# Side-chain changes in a minibinder against a LytTR family protein

The target was a LytTR family transcriptional regulator DNA-binding domain-containing protein from Eubacteriales, possibly represented here by a single domain. The site comprised several strands and nearby loops, with a mixture of charged, polar and hydrophobic side chains.

Target sequence: MEKFAVKTKNKVYVVKFKDVVFFEKDLRKIIIHMKTGNIEFYGRFTELKPHLDERFLYCHRSYIINMDEIIVMGDGKIYVSSNDCIFFGRETYRKARKKFLRYLSKKFGKII

Starting minibinder, 71 residues: ERERTVYFTVGDYSIRLIKHNGRVFLQIAGSEERWDFESKKKELLEALRRNEPGVSESKRRKAIRDFLNDR

Structure prediction before any mutation:
């Protein structure tokens, strides 16, 4: 089962990829935005990335997005299943959209 | 009631617009402080203009407008 472990001061969490909506970098903390509730821990995206698979979109220093949880991408906007929305600048959005469409094409073959 | 958040990137910072119970707050990531959006709206729009002028700014303004008008 695709998952990783994160240690906080008080607990060790086993986090399934399917439960993650997106990661947010907030200064020294990483916030795991999950369908079931958020987890915060001290860490760097460089330490996190080796544990993640191809579903995760790396387009901004502050955000890693589970592409399986993207509902709509358009007009500079990424709307996710947690009812949250992330807006990127023009160049970041363009690169994110290209990667997302490539991911969708690989996963579904045909985009209608 | 559940909060709804729109995240914007402005330079090296992440900005949050948080809608809760019909009120809109602005928060800069890394800060616990929330400001009433209307009191900081001008500063946000200016920061967006400085960092991403043109088409990207236009889309951001529309997104803010749509968020404010959404129930």
């Amino acid at each position: 089962m695709e998952k990783f472990a994160v240690k906080t001061k008080n607990k060790v969490y086993v986090v399934k990829f399917k439960d993650v909506v997106f990661f947010e970098k907030d200064l020294r903390k990483i916030i795991i935005h999950m369908k079931t509730g958020n987890i915060e821990f001290y860490g760097r995206f460089t330490e996190l990335k080796p544990h993640l698979d191809e579903r995760f979109l790396y387009c901004h220093r502050s955000y890693i997005i589970n592409m399986d949880e993207i509902i709509v991408m358009g007009d500079g906007k990424i709307y996710v299943s947690s009812n949250d929305c992330i807006f990127f600048g023009r160049e970041t959005y363009r690169k994110a959209r290209k990667k997302f469409l490539r991911y969708l094409s690989k996963k579904f073959g045909k985009i209608i | 009631e559940r909060e709804r958040t729109v995240y914007f990137t402005v330079g090296d910072y992440s900005i949050r617009l948080i809608k809760h119970n019909g009120r809109v707050f602005l928060q800069i990531a890394g800060s616990e402080e929330r400001w009433d959006f209307e009191s900081k709206k001008k500063e946000l729009l200016e920061a967006l203009r400085r960092n991403e002028p043109g088409v990207s700014e236009s889309k951001r303004r529309k997104a803010i407008r749509d968020f404010l008008n959404d129930r």

All structures and effects on binding were computed rather than measured, and may be mistaken. The starting design, which had no reliable placement on the target, served as the initial running best.

## Trial 1: F8E and E52K

Binder F8, in the first strand, became glutamate, and loop residue E52 became lysine. Neither had assignable contacts. The result was a predicted loss. The variant also lacked a reliable placement, so contacts could not explain the difference.

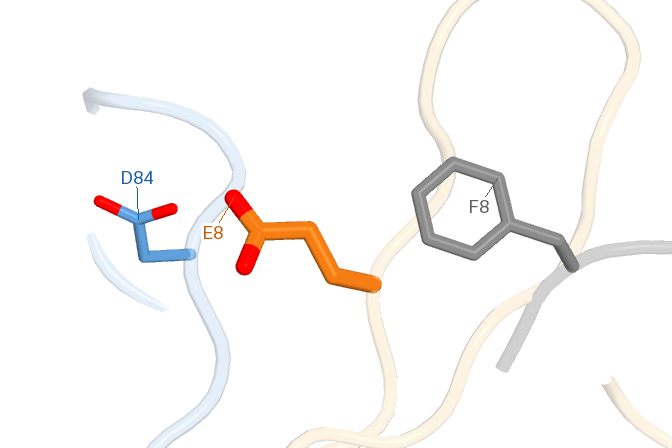
F8E near target D84, with the old binder laid onto the new pose, the old side chain gray, the new one orange and the target residue blue. In every panel, a dashed line is a polar contact in that particular model; the discussion ignores those that don't recur across predictions.

## Trial 2: Y7E and R60K

Y7E made a first-strand position acidic, while R60K kept a positive charge in the binder's second helix. Neither original residue had known partners. The variant was expected to be a weaker binder. Its position remained uncertain, and the cause with it.

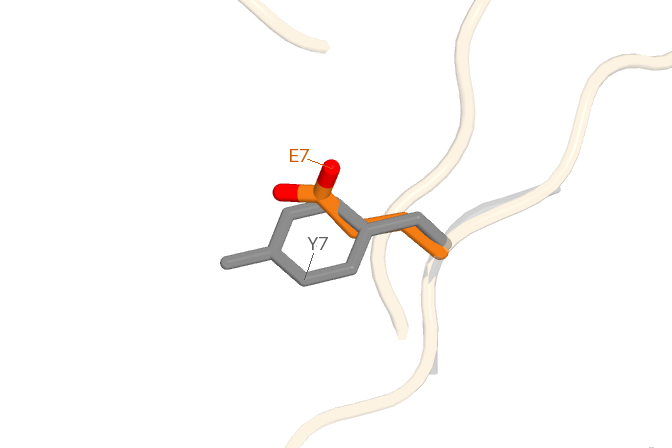
Y7E, with the old binder laid onto the new pose and no target residue near enough to draw.

## Trial 3: R16E and G30S

The charge of binder R16, in the second strand, was reversed, and loop residue G30 became serine, both without defined contacts beforehand. A predicted loss followed. No dependable pose emerged to show which change mattered.

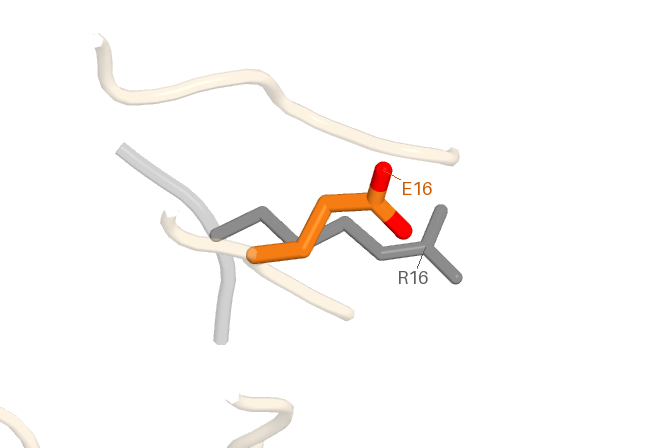
R16E, with the old binder overlaid on the new pose and no target residue within drawing distance.

## Trial 4: R4N and T5Y

These changes removed a charge and added an aromatic ring at adjacent first-strand positions with no established partners. Together they gave a predicted loss against the starting design. The variant's placement was unresolved, leaving no structural explanation.

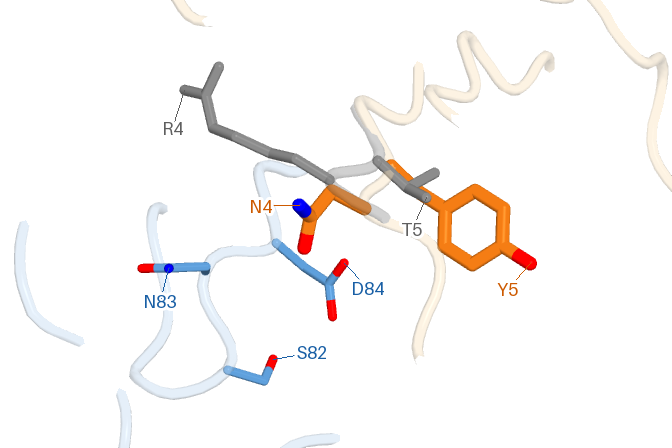
T5Y and R4N beside target S82, N83 and D84.

## Trial 5: R16Q and A29Y

Neutral glutamine replaced binder R16, and bulky tyrosine replaced loop residue A29. Neither position had identifiable contacts. This design was expected to be a weaker binder, for reasons its uncertain pose could not reveal.

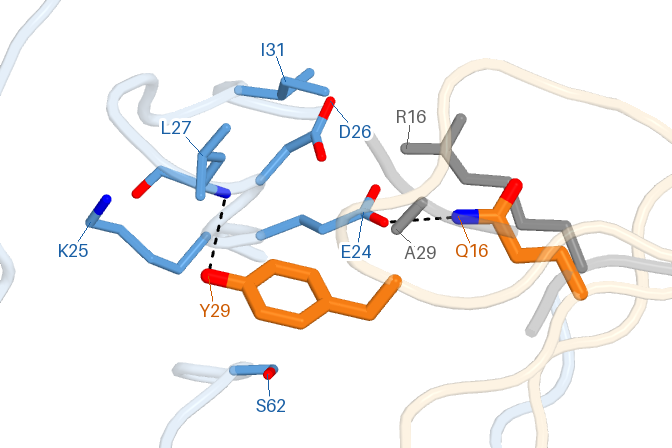
A29Y and R16Q with target E24, K25, D26, L27, I31 and S62.

## Trial 6: Y7R and F8M

Two aromatic residues in the binder's first strand, both without defined partners, became arginine and methionine. The pair produced a predicted gain and was carried forward as the running best.

The binder now had a defined pose. Its R7 formed salt bridges with target E24 and D84, lay against E24, Y63 and I86, and made a backbone-to-backbone hydrogen bond with F87. Binder M8 rested on target F87. Arginine plausibly suited this patch because its long chain could cross nonpolar surface while its charged tip reached the acids, although neither change was tested alone.

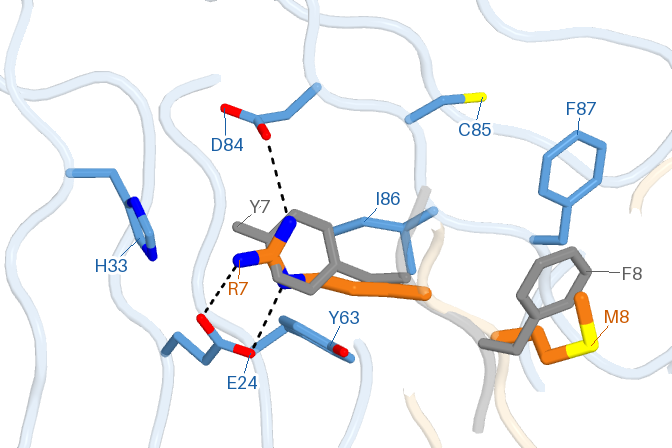
Y7R and F8M among target E24, Y63, D84, I86 and F87.

## Trial 7: R7Y and M8E

Binder R7, which bridged target E24 and D84, returned to tyrosine, and M8, which touched target F87, became glutamate. The predicted loss was large. The pose became uncertain, probably because tyrosine could not supply the salt bridges and glutamate was a poor partner for an aromatic ring.

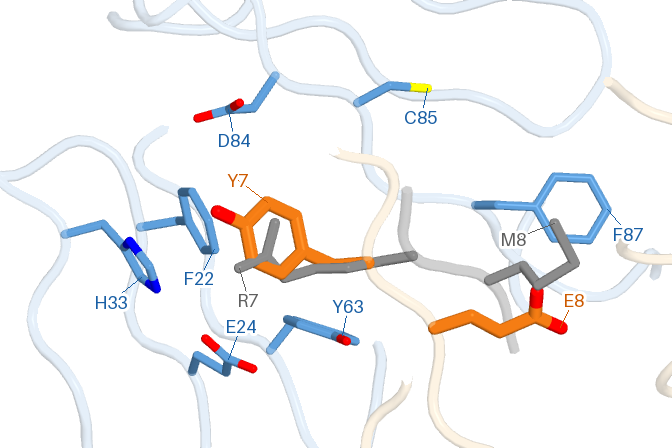
R7Y and M8E near target F22, E24, Y63, D84 and F87.

## Trial 8: R4Q and T9P

Glutamine replaced binder R4, which had no consistent partner. Proline replaced T9, which touched target H60 and F88 and hydrogen-bonded to the backbones of F87 and G89. The variant was expected to be a much weaker binder. It could not be placed reliably. Proline lacks a backbone amide hydrogen and fits strands poorly, making it the likelier cause.

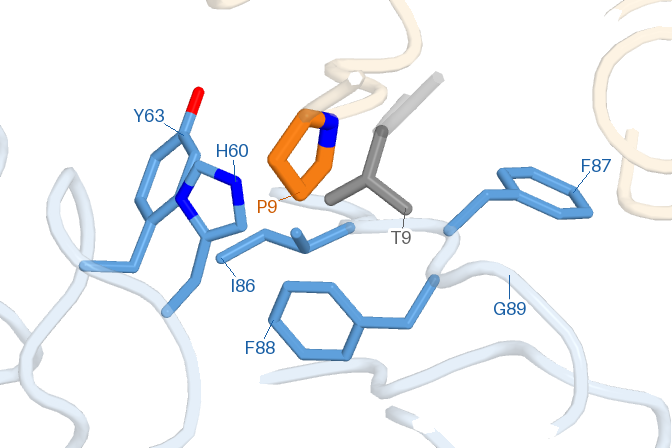
T9P with target H60, Y63, F87, F88 and G89.

## Trial 9: M8V and S56Q

Binder M8, against target F87, became valine. S56, a second-helix residue that touched target R90 and hydrogen-bonded to its backbone, became glutamine. This brought a predicted loss, with no dependable pose. Valine may have lacked methionine's reach, or glutamine may have been too long for serine's hydrogen bond.

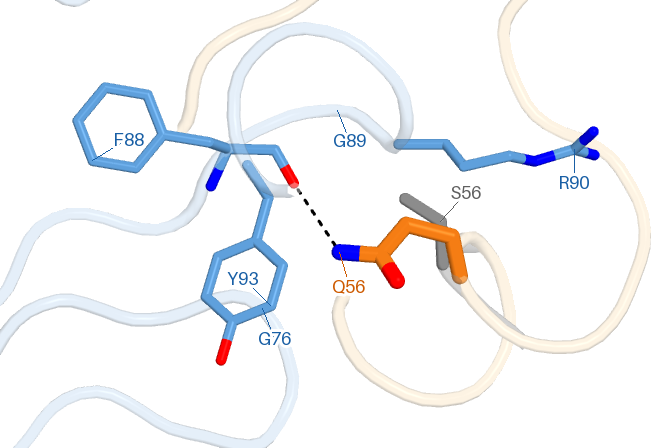
S56Q beside target G76, F88, G89, R90 and Y93.

## Trial 10: T9L and P53Q

Leucine replaced binder T9, which contacted target H60 and F87 through G89. Glutamine replaced loop residue P53, whose backbone hydrogen-bonded to target R90. A large predicted loss resulted, and the placement became unclear. Leucine's extra bulk and missing hydroxyl may have been responsible, as may a looser loop without proline.

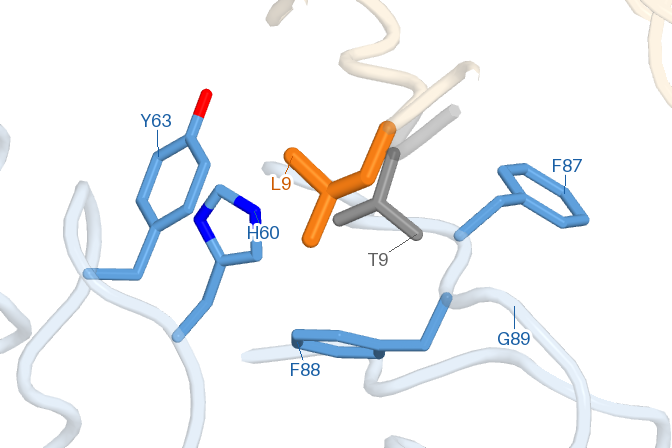
T9L near target H60, Y63, F87, F88 and G89.

## Trial 11: V6L and S14N

Binder V6, a first-strand residue against target F87, was lengthened to leucine. Second-strand S14, which touched and hydrogen-bonded to target Y63, became asparagine. The variant was expected to be a much stronger binder and became the running best.

The pose shifted, with L6 meeting target C85 and N14 hydrogen-bonding to target S62. Binder T5 gained backbone-to-backbone hydrogen bonds with target N83 and C85, and binder K59 reached F87. In exchange, R7 stopped packing against target E24 but kept the salt bridge, while T9 lost its packing against H60 and its backbone bond with F87. Better pairing between binder and target strands probably contributed, though the credit belonged to both changes jointly.

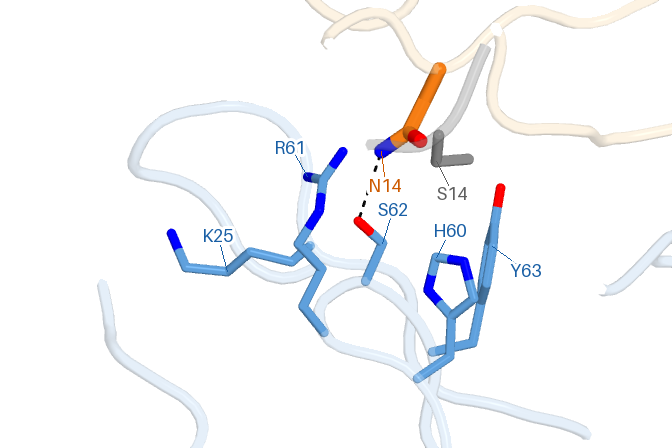
S14N with target K25, H60, R61, S62 and Y63.

## Trial 12: N14A and D66Q

Alanine replaced binder N14, the partner of target S62, and glutamine replaced second-helix D66, which formed a salt bridge with target K77. The outcome was a large predicted loss.

In a shifted pose, A14 touched target Y63 and Q66 had no lasting contact. Binder R7 and T9 gained packing, but T5 lost its backbone bonds and L6 left target C85. The polar interactions removed may have helped keep the strands aligned.

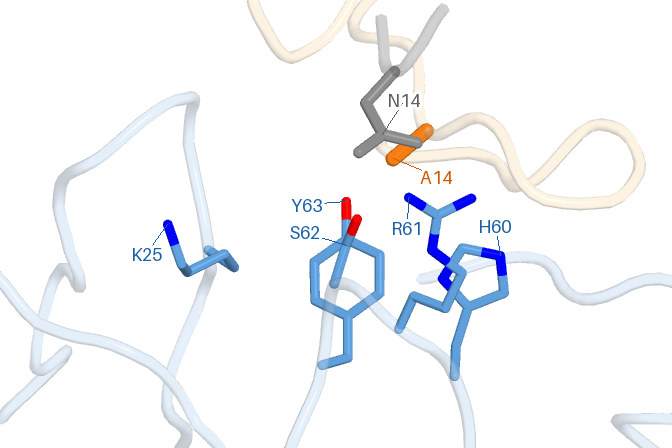
N14A beside target H60, R61, S62 and Y63.

## Trial 13: L6M and R16Y

Binder L6, against target C85, became methionine, and R16, salt-bridged to target E24 and D26, became tyrosine. This design was expected to be a far weaker binder. No reliable pose remained. Since methionine preserved hydrophobic character, removal of the charge facing the acids seemed the likelier explanation.

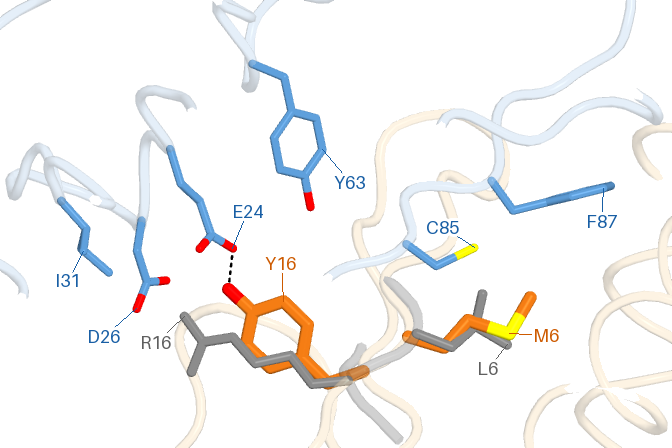
R16Y and L6M among target E24, D26, Y63, C85 and F87.

## Trial 14: R2N and R7E

Asparagine replaced binder loop residue R2, which only grazed target S81 and N83. Glutamate replaced R7, which bridged target E24 and D84, lay against F22, Y63 and I86, and paired its backbone with C85 and F87. The changes caused a large predicted loss and left the placement unresolved. Repulsion between E7 and the target's acids was a plausible reason.

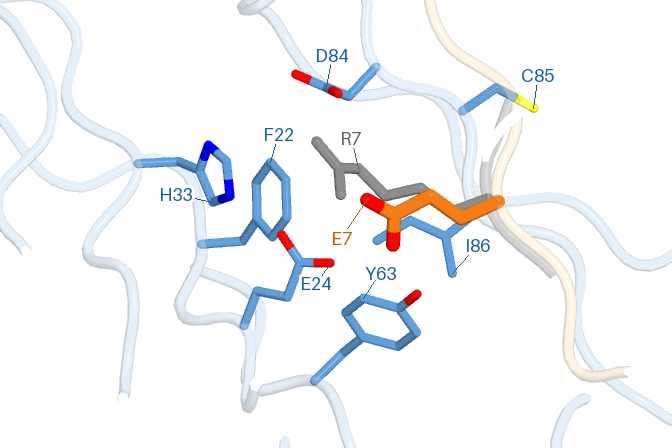
R7E near target F22, E24, Y63, D84 and I86, with the variant laid onto the earlier design's pose.

## Trial 15: N14S and G30N

Binder N14, bonded to target S62, reverted to serine. G30, whose backbone hydrogen-bonded to target D26, became asparagine. A much weaker binder was expected.

S14 returned to target Y63, while N30 touched target L27 and hydrogen-bonded to its backbone. The pose moved, adding packing at binder R7 and T9 but breaking the T5 backbone bonds and the D66 salt bridge. This partial reversal of trial 11 suggested a role for N14, although G30N could also have moved the binder.

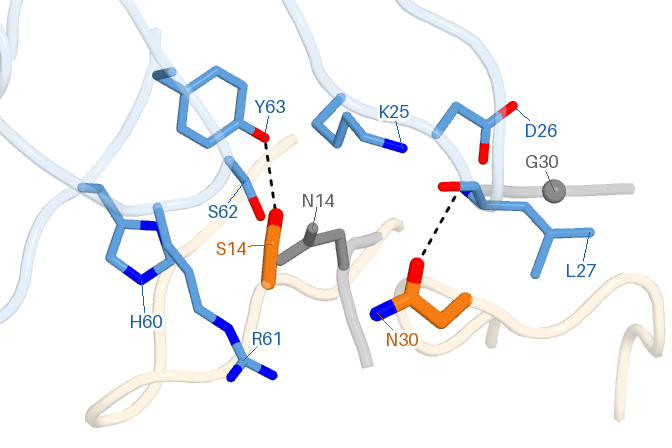
N14S and G30N with target D26, L27, S62 and Y63.

## Trial 16: R2N and K59M

Binder R2, in marginal contact with target S81 and N83, became asparagine, and second-helix K59, against target F87, became methionine. Predicted binding was essentially unchanged, and the running best was retained.

N2 had no stable partner, while M59 touched target F87 and R90. Methionine apparently substituted for lysine's nonpolar stem. The tolerance of R2N here also pointed to R7E as the main cause of the predicted loss in trial 14.

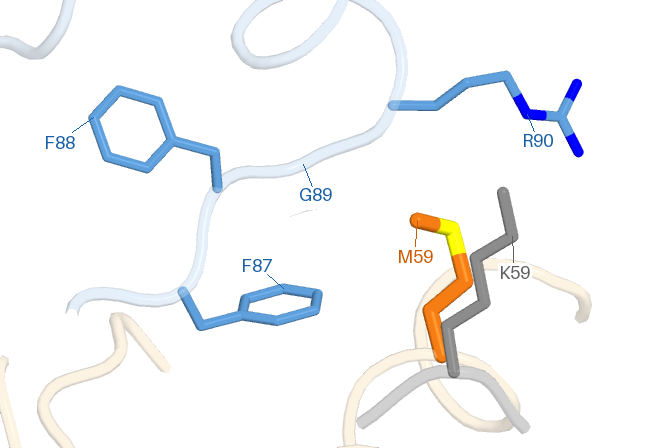
K59M beside target F87, F88, G89 and R90.

## Trial 17: R60H and D66R

In the binder's second helix, histidine replaced R60, which leaned on target F87, and arginine replaced D66, the partner of target K77. There was a large predicted loss.

Binder H60 still touched F87, but R66 found no steady partner. As the pose shifted, T9 gained contacts, T5 lost its backbone bonds and L6 left target C85. As in trial 12, losing the acid opposite K77 offered a likely reason, though neither trial isolated it.

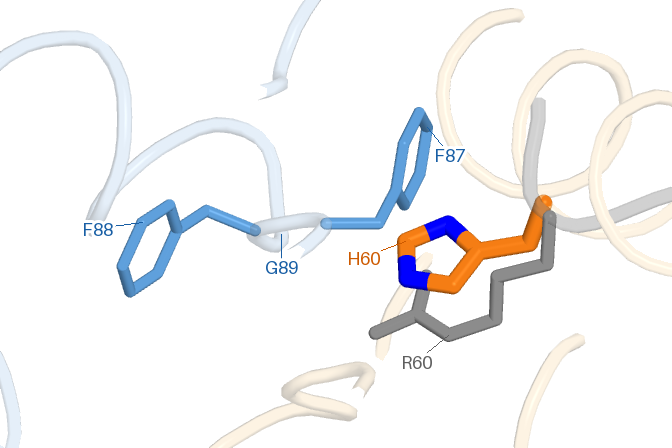
R60H near target F87, F88 and G89.

## Trial 18: N14G and R16E

Glycine replaced binder N14, which hydrogen-bonded to target S62, and glutamate replaced R16, which paired with target E24 and D26. The variant was expected to be a much weaker binder and had no dependable pose. E16 probably repelled the acids, while glycine offered no side chain and may have loosened the strand.

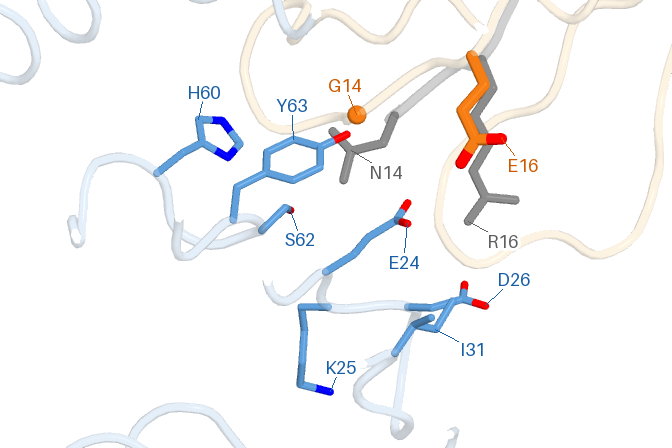
N14G and R16E among target E24, D26, S62 and Y63.

## Trial 19: N14T and R16L

Binder N14 and R16, facing target S62 and the E24 and D26 pair respectively, became threonine and leucine. The predicted loss was large. T14 only brushed target Y63, and L16 made no persistent contact. Because no negative charge was introduced, simply losing these polar interactions appeared to be costly.

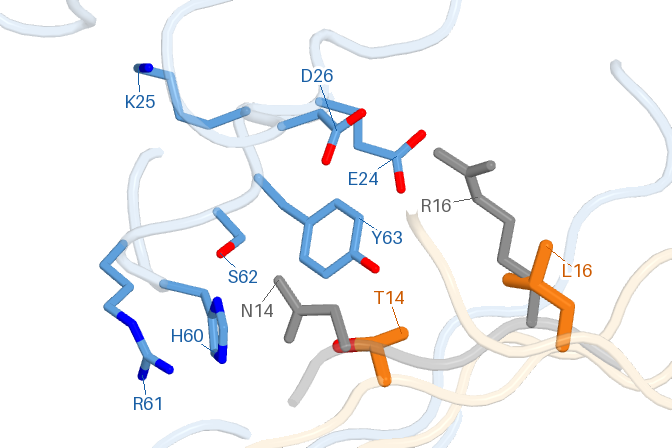
N14T and R16L with target E24, D26, H60, S62 and Y63.

## The resulting design

The best design overall came from trial 11 and carried V6L, Y7R, F8M and S14N. It was expected to be a much stronger binder than the starting design, and its interface was modelled with confidence.

Final sequence: ERERTLRMTVGDYNIRLIKHNGRVFLQIAGSEERWDFESKKKELLEALRRNEPGVSESKRRKAIRDFLNDR

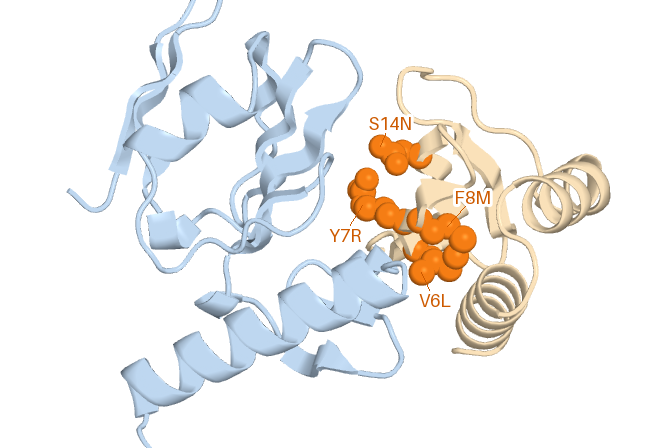
The whole final complex, with the target pale blue, the binder pale orange and side chains that differ from the start as orange spheres.

## What the predictions favored

The predictions favored a binder strand paired with the target's backbone, through binder positions 5 and 7 and target N83, C85 and F87. They also favored arginine at position 7, facing target E24 and D84, and at 16, facing E24 and D26, with an acid at 66 opposite target K77.

Nonpolar contact came from binder L6 on target C85, and from binder M8, K59, R60 and A63 around target F87, with methionine tolerated at 59. Compact polar side chains suited positions 9 and 14, where threonine hydrogen-bonded to target H60 and asparagine to S62.

Designs fared worse in the predictions when they removed or reversed the charge at 7, 16 or 66, put glutamate or valine at 8, put proline or leucine at 9, or replaced N14 with a smaller residue. Because every trial combined two changes, these preferences at individual positions remained inferences.